# Antibody side chains against a DUF1330 protein

The target is a DUF1330 domain-containing protein from Reichenbachiella sp.: MEKVILVVLATINPLEKEAANHYMTQANEMFKSVGAKPLYKYPLEKQFIGKLNIQMTAAIEFPNQKSFDAVFESEAYQQLIPDREKGFSFLNAYISKPAAK

The starting antibody Fv, numbered sequentially along each chain: VH: EVQLQESGPSLVKPSQTLSLTCSVTGDSITIFTWSWIRKFPGNKLEYMGYIDSSGSTKYHPSLKSRISITRDTSKNQYYLQLNSVTTEDTATYYCARGLLTYWGQGTSVTVSS VL: DIVLTQSPATLSVTPGDSVSLSCRASQSVSSSLHWYQQKSHESPRLLIKYASRSNSGIPSRFSGSGSGTDFTLSINSVETEDFGMYFCQQSNNPPRTFGGGTKLEIK

Backbone model:
């Protein structure tokens, strides 16, 4: 089964840090529960090129499409969306595939 | 590809228990959230409740005294029981996965003497 | 419960017309608003999830917009197979609720 990569670019809303932290903690527990694992997580310290204000980037590898769907279709994840919307001034997530070797 | 198929009686008498089966192929029912939805005459849809991957259930508050959703993982089936039915429970009943991405064909149930 | 009000109740159009269907929530549902199509004798079909994301296999003439309380499903150049019922559904606050539907019919 083909692995699924979730790539996230995000900036925390400084007025809503508790919502951001709750979302990240709970989402990461859900990822772990289906066998997903972090590939990387970096704070972005300085902007080198561009104008987009991004504080962090991460990638999470899911074992397959079904494990990805099981998380993002769950009621538990749906209940986190308000905290995601409130806690981040910017959040983009992208679905990708492992690089060809 | 996941497929869902509802089965059960098409006619139930008032005060009896309505029992429906959803047979699932293509996915394990231990992985996703599995729901029951009904459509009343007049096109009103009601989300009845779900059973999640851990076997935990959640029900619509108006139904919680009468509804039970259970599963049999060895048969890859999950079930609806609705106790003490009335004519107001006449509807088409659907099973569905997750965000209601996949639906069964629906089964029509009439509650009548 | 969050009430979703769809308007109009019926929309009569000629194939080729472009149309917009409205869904208004009684309180904010953020982006957790989804659109379904149900044709006669068929099960509902998910068209748009999270207000604006097309489900896999859905024709590009379907698009969604909005957030909070006001949402729109747009159909650019209606085709004959598009006639049927359209429902919105929110998943922000339990219990999940559906709108009353908009019937899209041939003029």
């Amino acid at each position: 089964m083909e692995k699924v990569i979730l790539v996230v670019l995000a900036t925390i809303n400084p007025l809503e840090k508790e919502a951001a932290n709750h979302y990240m903690t709970q989402a990461n527990e859900m990822f772990k529960s289906v066998g997903a694992k972090p590939l990387y997580k970096y704070p972005l310290e300085k902007q080198f090129i561009g104008k987009l204000n991004i504080q962090m980037t991460a990638a999470i590898e899911f074992p397959n499409q079904k494990s990805f769907d099981a998380v993002f279709e769950s009621e538990a994840y749906q209940q986190l969306i308000p905290d995601r919307e409130k806690g981040f001034s910017f959040l983009n997530a992208y679905i990708s595939k492992p690089a060809a070797k | 590809e996941v497929q869902l198929q509802e089965s059960g009686p098409s006619l139930v008498k008032p005060s009896q228990t309505l029992s429906l089966t959803c047979s699932v192929t293509g996915d394990s029912i231990t992985i996703f959230t599995w729901s029951w939805i009904r459509k009343f005459p007049g096109n009103k849809l009601e989300y009845m409740g779900y059973i999640d991957s851990s076997g935990s259930t959640k029900y619509h508050p108006s139904l919680k005294s009468r509804i039970s959703i259970t599963r049999d993982t060895s048969k890859n089936q999950y079930y609806l029981q609705l106790n003490s039915v009335t004519t107001e429970d006449t509807a088409t009943y659907y099973c569905a996965r997750g965000l209601l991405t996949y639906w069964g064909q629906g089964t029509s149930v009439t509650v009548s003497s | 419960d969050i009430v979703l009000t769809q308007s109009p109740a019926t929309l009569s159009v000629t194939p080729g017309d472009s149309v917009s269907l409205s869904c208004r929530a009684s309180q904010s549902v953020s982006s957790s608003l989804h659109w379904y199509q149900q044709k006669s004798h068929e099960s509902p079909r998910l068209l748009i999830k999270y207000a604006s994301r097309s489900n896999s296999g859905i024709p590009s003439r379907f698009s969604g917009s909005g957030s909070g309380t006001d949402f729109t499903l747009s159909i650019n150049s209606v085709e004959t197979e598009d006639f049927g019922m359209y429902f919105c559904q929110q998943s922000n606050n339990p219990p999940r609720t559906f709108g009353g539907g908009t019937k899209l019919e041939i003029k």

Every structure here is modelled, and every binding outcome is a prediction, not a measurement.

## Around target E73 and E75

Does G to Q at heavy position 26, with R to T at light position 96, improve predicted affinity? The glycine's backbone hydrogen-bonds to target K66, and the arginine forms a salt bridge with target E75.

No, it is far poorer, and the mutant has no reliable placement on the target. Losing the charge pair is a plausible cause, though either substitution could be responsible.

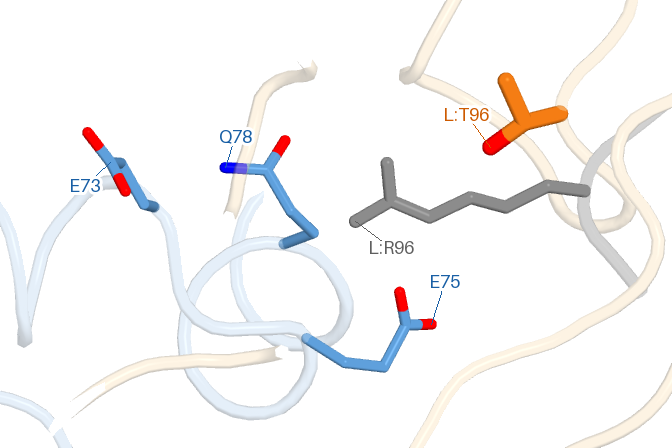
R to T at light position 96 near target E73, E75 and Q78, with the old side chain gray, the new one orange and target residues blue. The close-ups each come from a single predicted structure, whose polar contacts are dashed; a bond that most other predictions lack is treated as absent in the text.

Assume L to F at heavy position 99 and S to G at light position 30. The leucine rests against target E73 and Q78, and the serine hydrogen-bonds to target E85. Is binding predicted to drop?

No, it is predicted to rise, and both substitutions carry forward. Heavy F99 lies against E73, while light G30 only grazes E85 and neighbouring light S31 gains a backbone hydrogen bond to it. Glycine may let the loop adjust, but its contribution is not isolated.

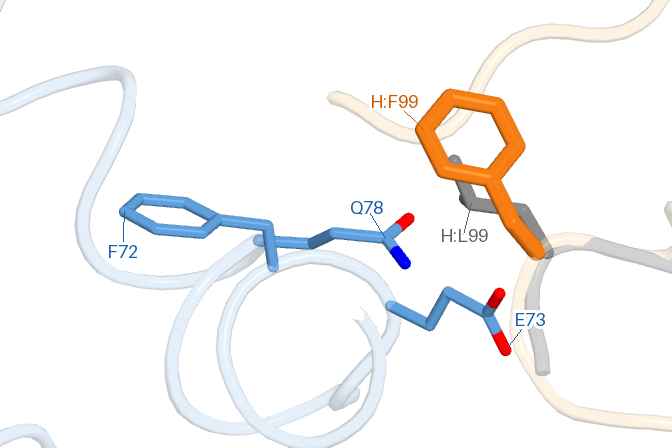
L to F at heavy position 99, with target F72, E73 and Q78.

How does predicted affinity change with D to R at heavy position 52, where the aspartate makes no lasting target contact?

It falls. The new arginine pairs with target E75, and heavy Y50 gains a hydrogen bond there, but light R96 loses its bridge to E75 and light P94 leaves target Q79. The two arginines seem to compete for one carboxylate.

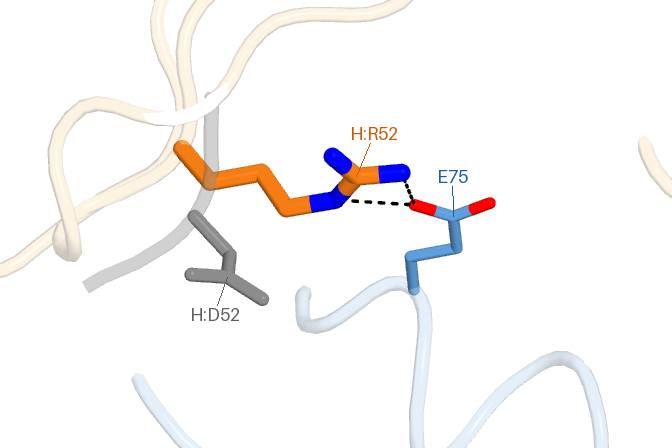
D to R at heavy position 52, with target E75.

Would T to R at heavy position 33, with R to K at heavy position 97, give a firmer hold? The threonine brushes target S74 and E75, and the arginine forms a salt bridge with target E73.

No, the predicted hold is far weaker, with no dependable binding arrangement. Arginine may crowd position 33, or lysine may lack the reach needed at 97.

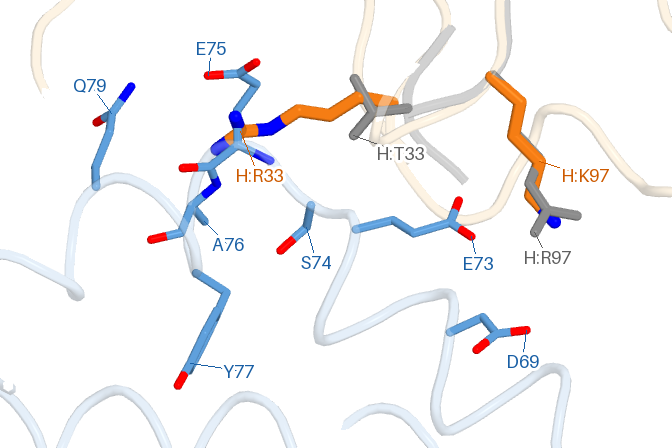
T to R at heavy position 33 and R to K at 97, overlaid on the earlier pose near target E73, S74 and E75.

What verdict would you give F to H at heavy position 32 with T to S at heavy position 33? The phenylalanine lies across target K66, D69 and A70, and the threonine grazes target S74 and E75.

Very unfavourable: predicted binding drops steeply and the complex becomes uncertain. Smaller, more polar histidine may cover that patch poorly, although the serine could also matter.

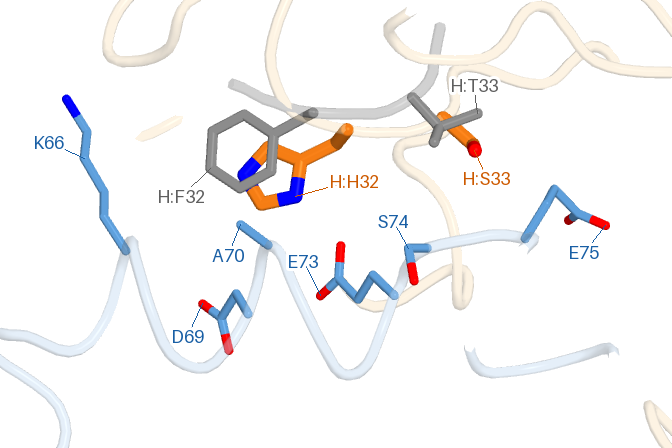
F to H at heavy position 32 and T to S at 33, near target K66, D69, A70, S74 and E75.

Would Y to N at heavy position 50, whose ring leans on target E75, bind better or worse than the best design so far?

Worse, by prediction. Asparagine hydrogen-bonds to E75, but this apparently fails to repay the loss of broad aromatic packing.

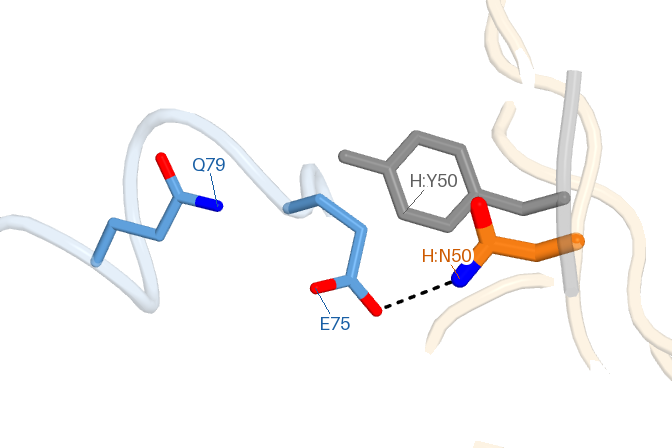
Y to N at heavy position 50, with target E75 and Q79.

## The flanking loops

Does D to G at heavy position 27, with I to V at heavy position 31, improve affinity? The aspartate forms a salt bridge with target K66, and the isoleucine skims target K66 and A70.

No, predicted affinity is far poorer, and no convincing complex emerges. Removing the charge opposite K66 is a likely reason, though the effects cannot be separated.

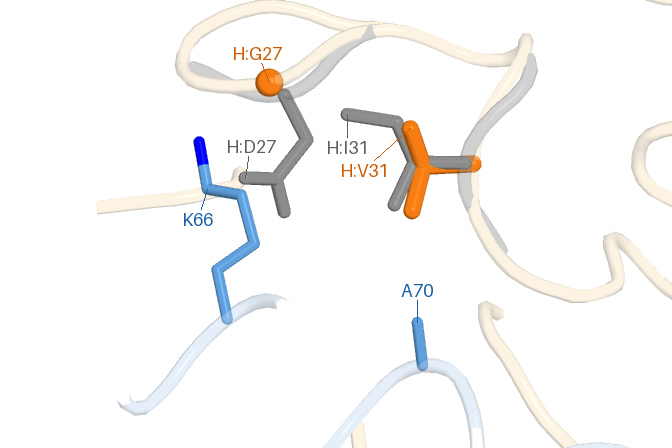
D to G at heavy position 27 and I to V at 31, overlaid on the earlier pose beside target K66 and A70.

Suppose we introduce S to L at light position 54, which has no persistent target contact. Is binding predicted to drop?

No, it is predicted to stay about level, and the substitution is not kept. Leucine also fails to engage the target, which probably explains the result. Heavy F32 gains packing against target E73 without evident benefit.

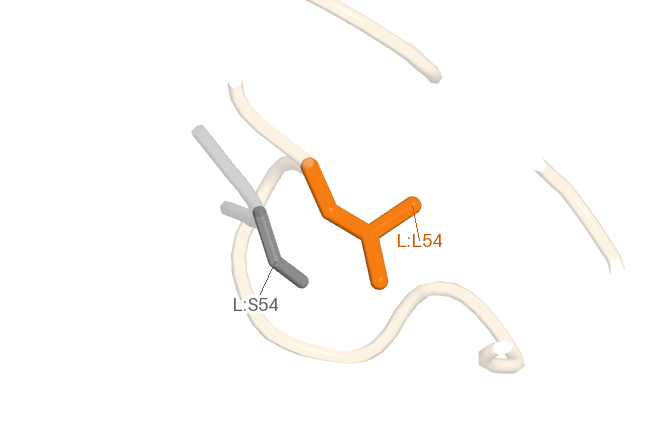
S to L at light position 54, with no target residue close enough to draw.

What happens to predicted affinity with T to P at heavy position 33 and S to Y at light position 31? The threonine lightly touches target S74 and E75, while the serine hydrogen-bonds to target E85 through backbone and side chain.

It falls sharply, leaving the antibody's placement unresolved. Proline may distort its loop, or tyrosine may be too bulky beside E85.

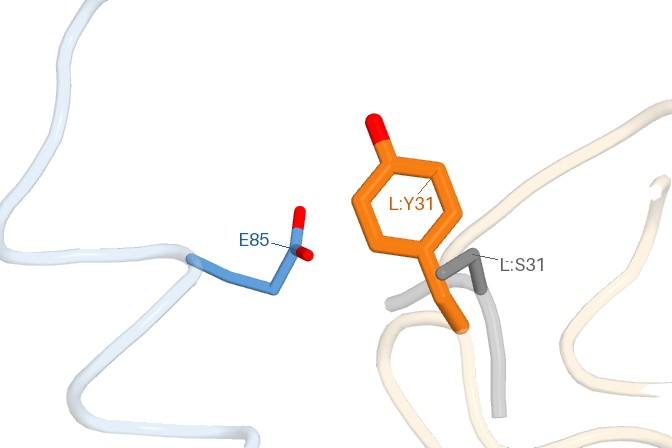
S to Y at light position 31, with target E85.

## The CDR3 loops and their neighbours

Would F to L at heavy position 99, with T to N at heavy position 101, hold the target more firmly? The phenylalanine presses on target E73, which the threonine scarcely reaches.

Yes, the predicted hold is firmer, and this becomes the best design so far. The restored leucine grazes target E73 and Q78, while asparagine hydrogen-bonds to E73. That bond may explain the gain, but the leucine could contribute.

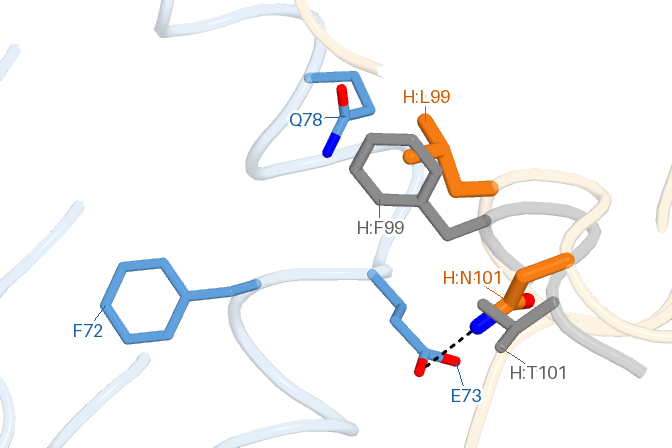
F to L at heavy position 99 and T to N at 101, with target F72, E73 and Q78.

How would you judge R to K at heavy position 97 with P to H at light position 94? The arginine pairs with target E73, and the proline sits against target Q79.

Very unfavourable: computed binding plunges, with no trustworthy pose. Both mutants carrying this lysine fare badly, hinting that charge alone is insufficient, but each has a second substitution.

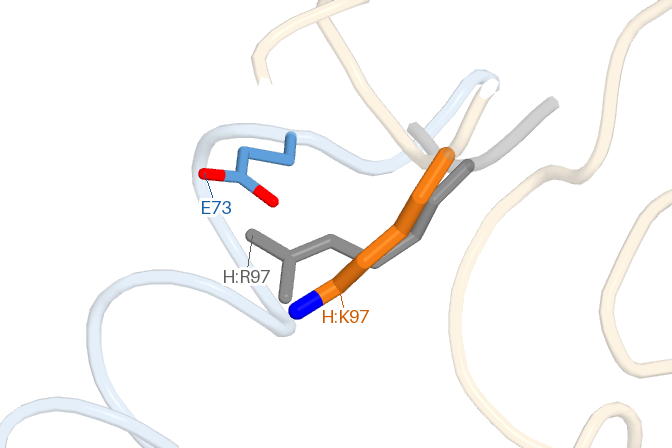
R to K at heavy position 97, with target E73.

Is binding better or worse with N to K at heavy position 101 and Y to F at light position 50? The asparagine hydrogen-bonds to target E73; the tyrosine hydrogen-bonds to target Q78 and rests on target I81.

It is predicted to be worse. Lysine finds no steady partner despite its charge. Phenylalanine keeps the I81 contact but has no hydroxyl for Q78, and light S31 loses a hydrogen bond to target E85. These polar losses may add up.

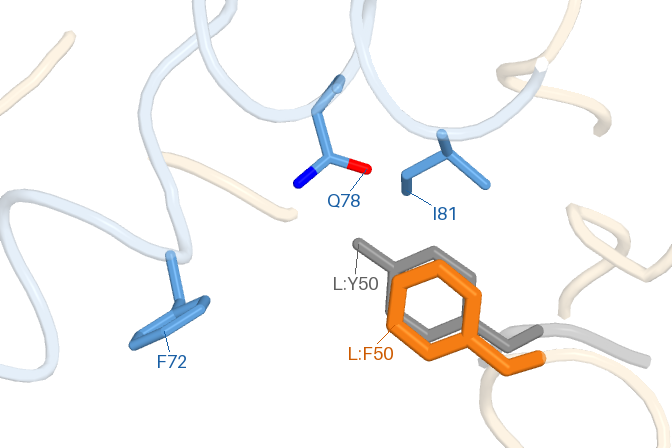
Y to F at light position 50, with target F72, Q78 and I81.

Does I to V at heavy position 31, with N to T at heavy position 101, improve affinity? The isoleucine brushes target K66 and A70, and the asparagine hydrogen-bonds to target E73.

No, predicted affinity is poorer. Valine grazes only A70, and threonine just reaches E73. This again suggests the asparagine's bond matters, without clearing the valine.

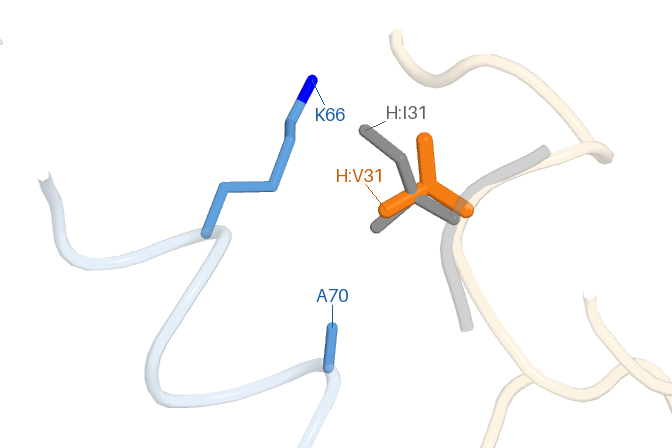
I to V at heavy position 31, with target K66 and A70.

Assume N to L at heavy position 101 and P to F at light position 94, replacing residues that hydrogen-bond to target E73 and lie against target Q79, respectively. Is binding predicted to drop?

Yes, steeply, and no clear binding mode remains. Leucine's side chain cannot hydrogen-bond, and phenylalanine may not fit where the compact proline does.

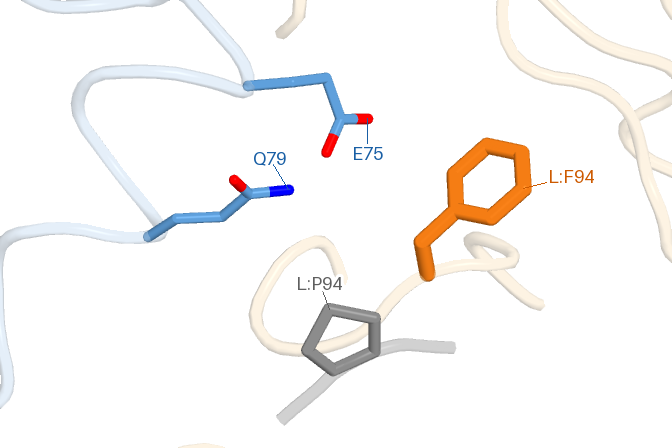
P to F at light position 94, with target E75 and Q79.

How does predicted affinity respond to L to I at heavy position 99 with P to D at light position 94? The leucine skims target E73 and Q78, and the proline meets target Q79.

It falls a long way, and the pose is uncertain. Aspartate may be repelled by this acidic surface, or isoleucine's branching may fit poorly.

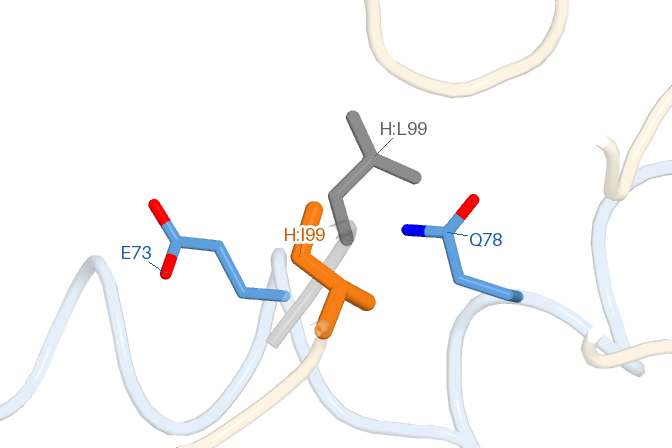
L to I at heavy position 99, with target E73 and Q78.

Would N to R at light position 92 give a firmer hold? The asparagine makes only glancing contact with target Q79 and P82.

Yes, the predicted hold is firmer, and the substitution is kept. Arginine lies along P82 and forms a salt bridge with target E85, although light S31 loses a hydrogen bond to that glutamate. Its length appears to provide packing and charge pairing together.

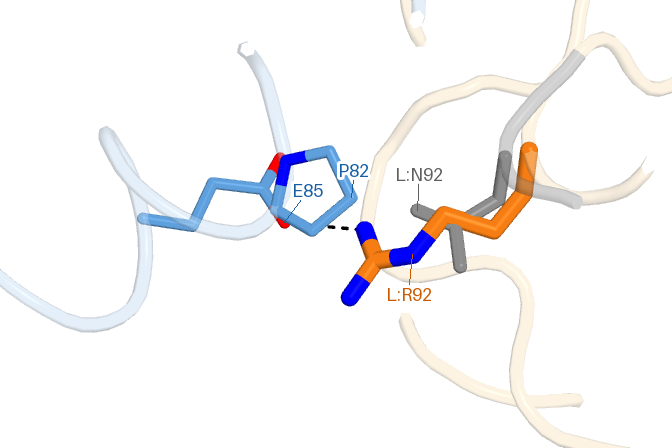
N to R at light position 92, with target P82 and E85.

## The whole interface

The best design overall carries T to N at heavy position 101, S to G at light position 30 and N to R at light position 92: VH: EVQLQESGPSLVKPSQTLSLTCSVTGDSITIFTWSWIRKFPGNKLEYMGYIDSSGSTKYHPSLKSRISITRDTSKNQYYLQLNSVTTEDTATYYCARGLLNYWGQGTSVTVSS VL: DIVLTQSPATLSVTPGDSVSLSCRASQSVGSSLHWYQQKSHESPRLLIKYASRSNSGIPSRFSGSGSGTDFTLSINSVETEDFGMYFCQQSRNPPRTFGGGTKLEIK

It is predicted to bind far better than the start, with moderate confidence in the modelled interface.

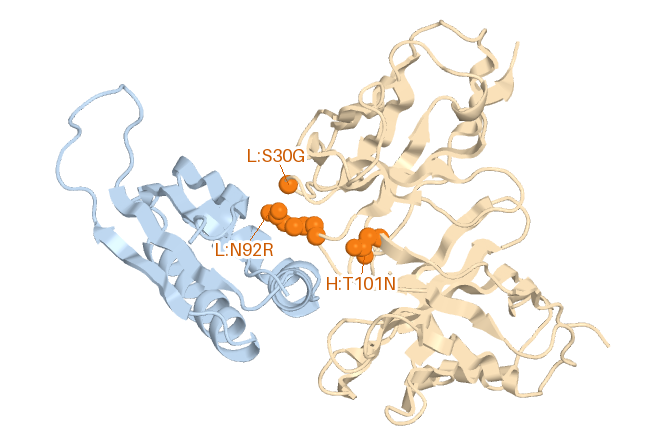
The final complex, with the target pale blue, the binder pale orange and side chains that differ from the start as orange spheres.

What does this largely helical, acidic site want? The predictions favour an arginine for each of three target glutamates: heavy R97 for E73, light R96 for E75 and light R92 for E85. Heavy N101 adds an amide hydrogen bond to E73, while acidic heavy D27 and the backbone of heavy G26 meet target K66.

They also favour rings for packing: heavy F32 across target K66, D69, A70 and E73, heavy Y50 against target E75, and light Y50 on target I81 with its hydroxyl reaching target Q78. Heavy L99 supplies nonpolar bulk against E73 and Q78, and compact light P94 fits against target Q79.

The predictions discourage a competing arginine at E75 and trading heavy Y50's ring for a small amide. Removing salt bridges or replacing heavy T33 or light P94 also looks risky, though that evidence comes mostly from paired substitutions.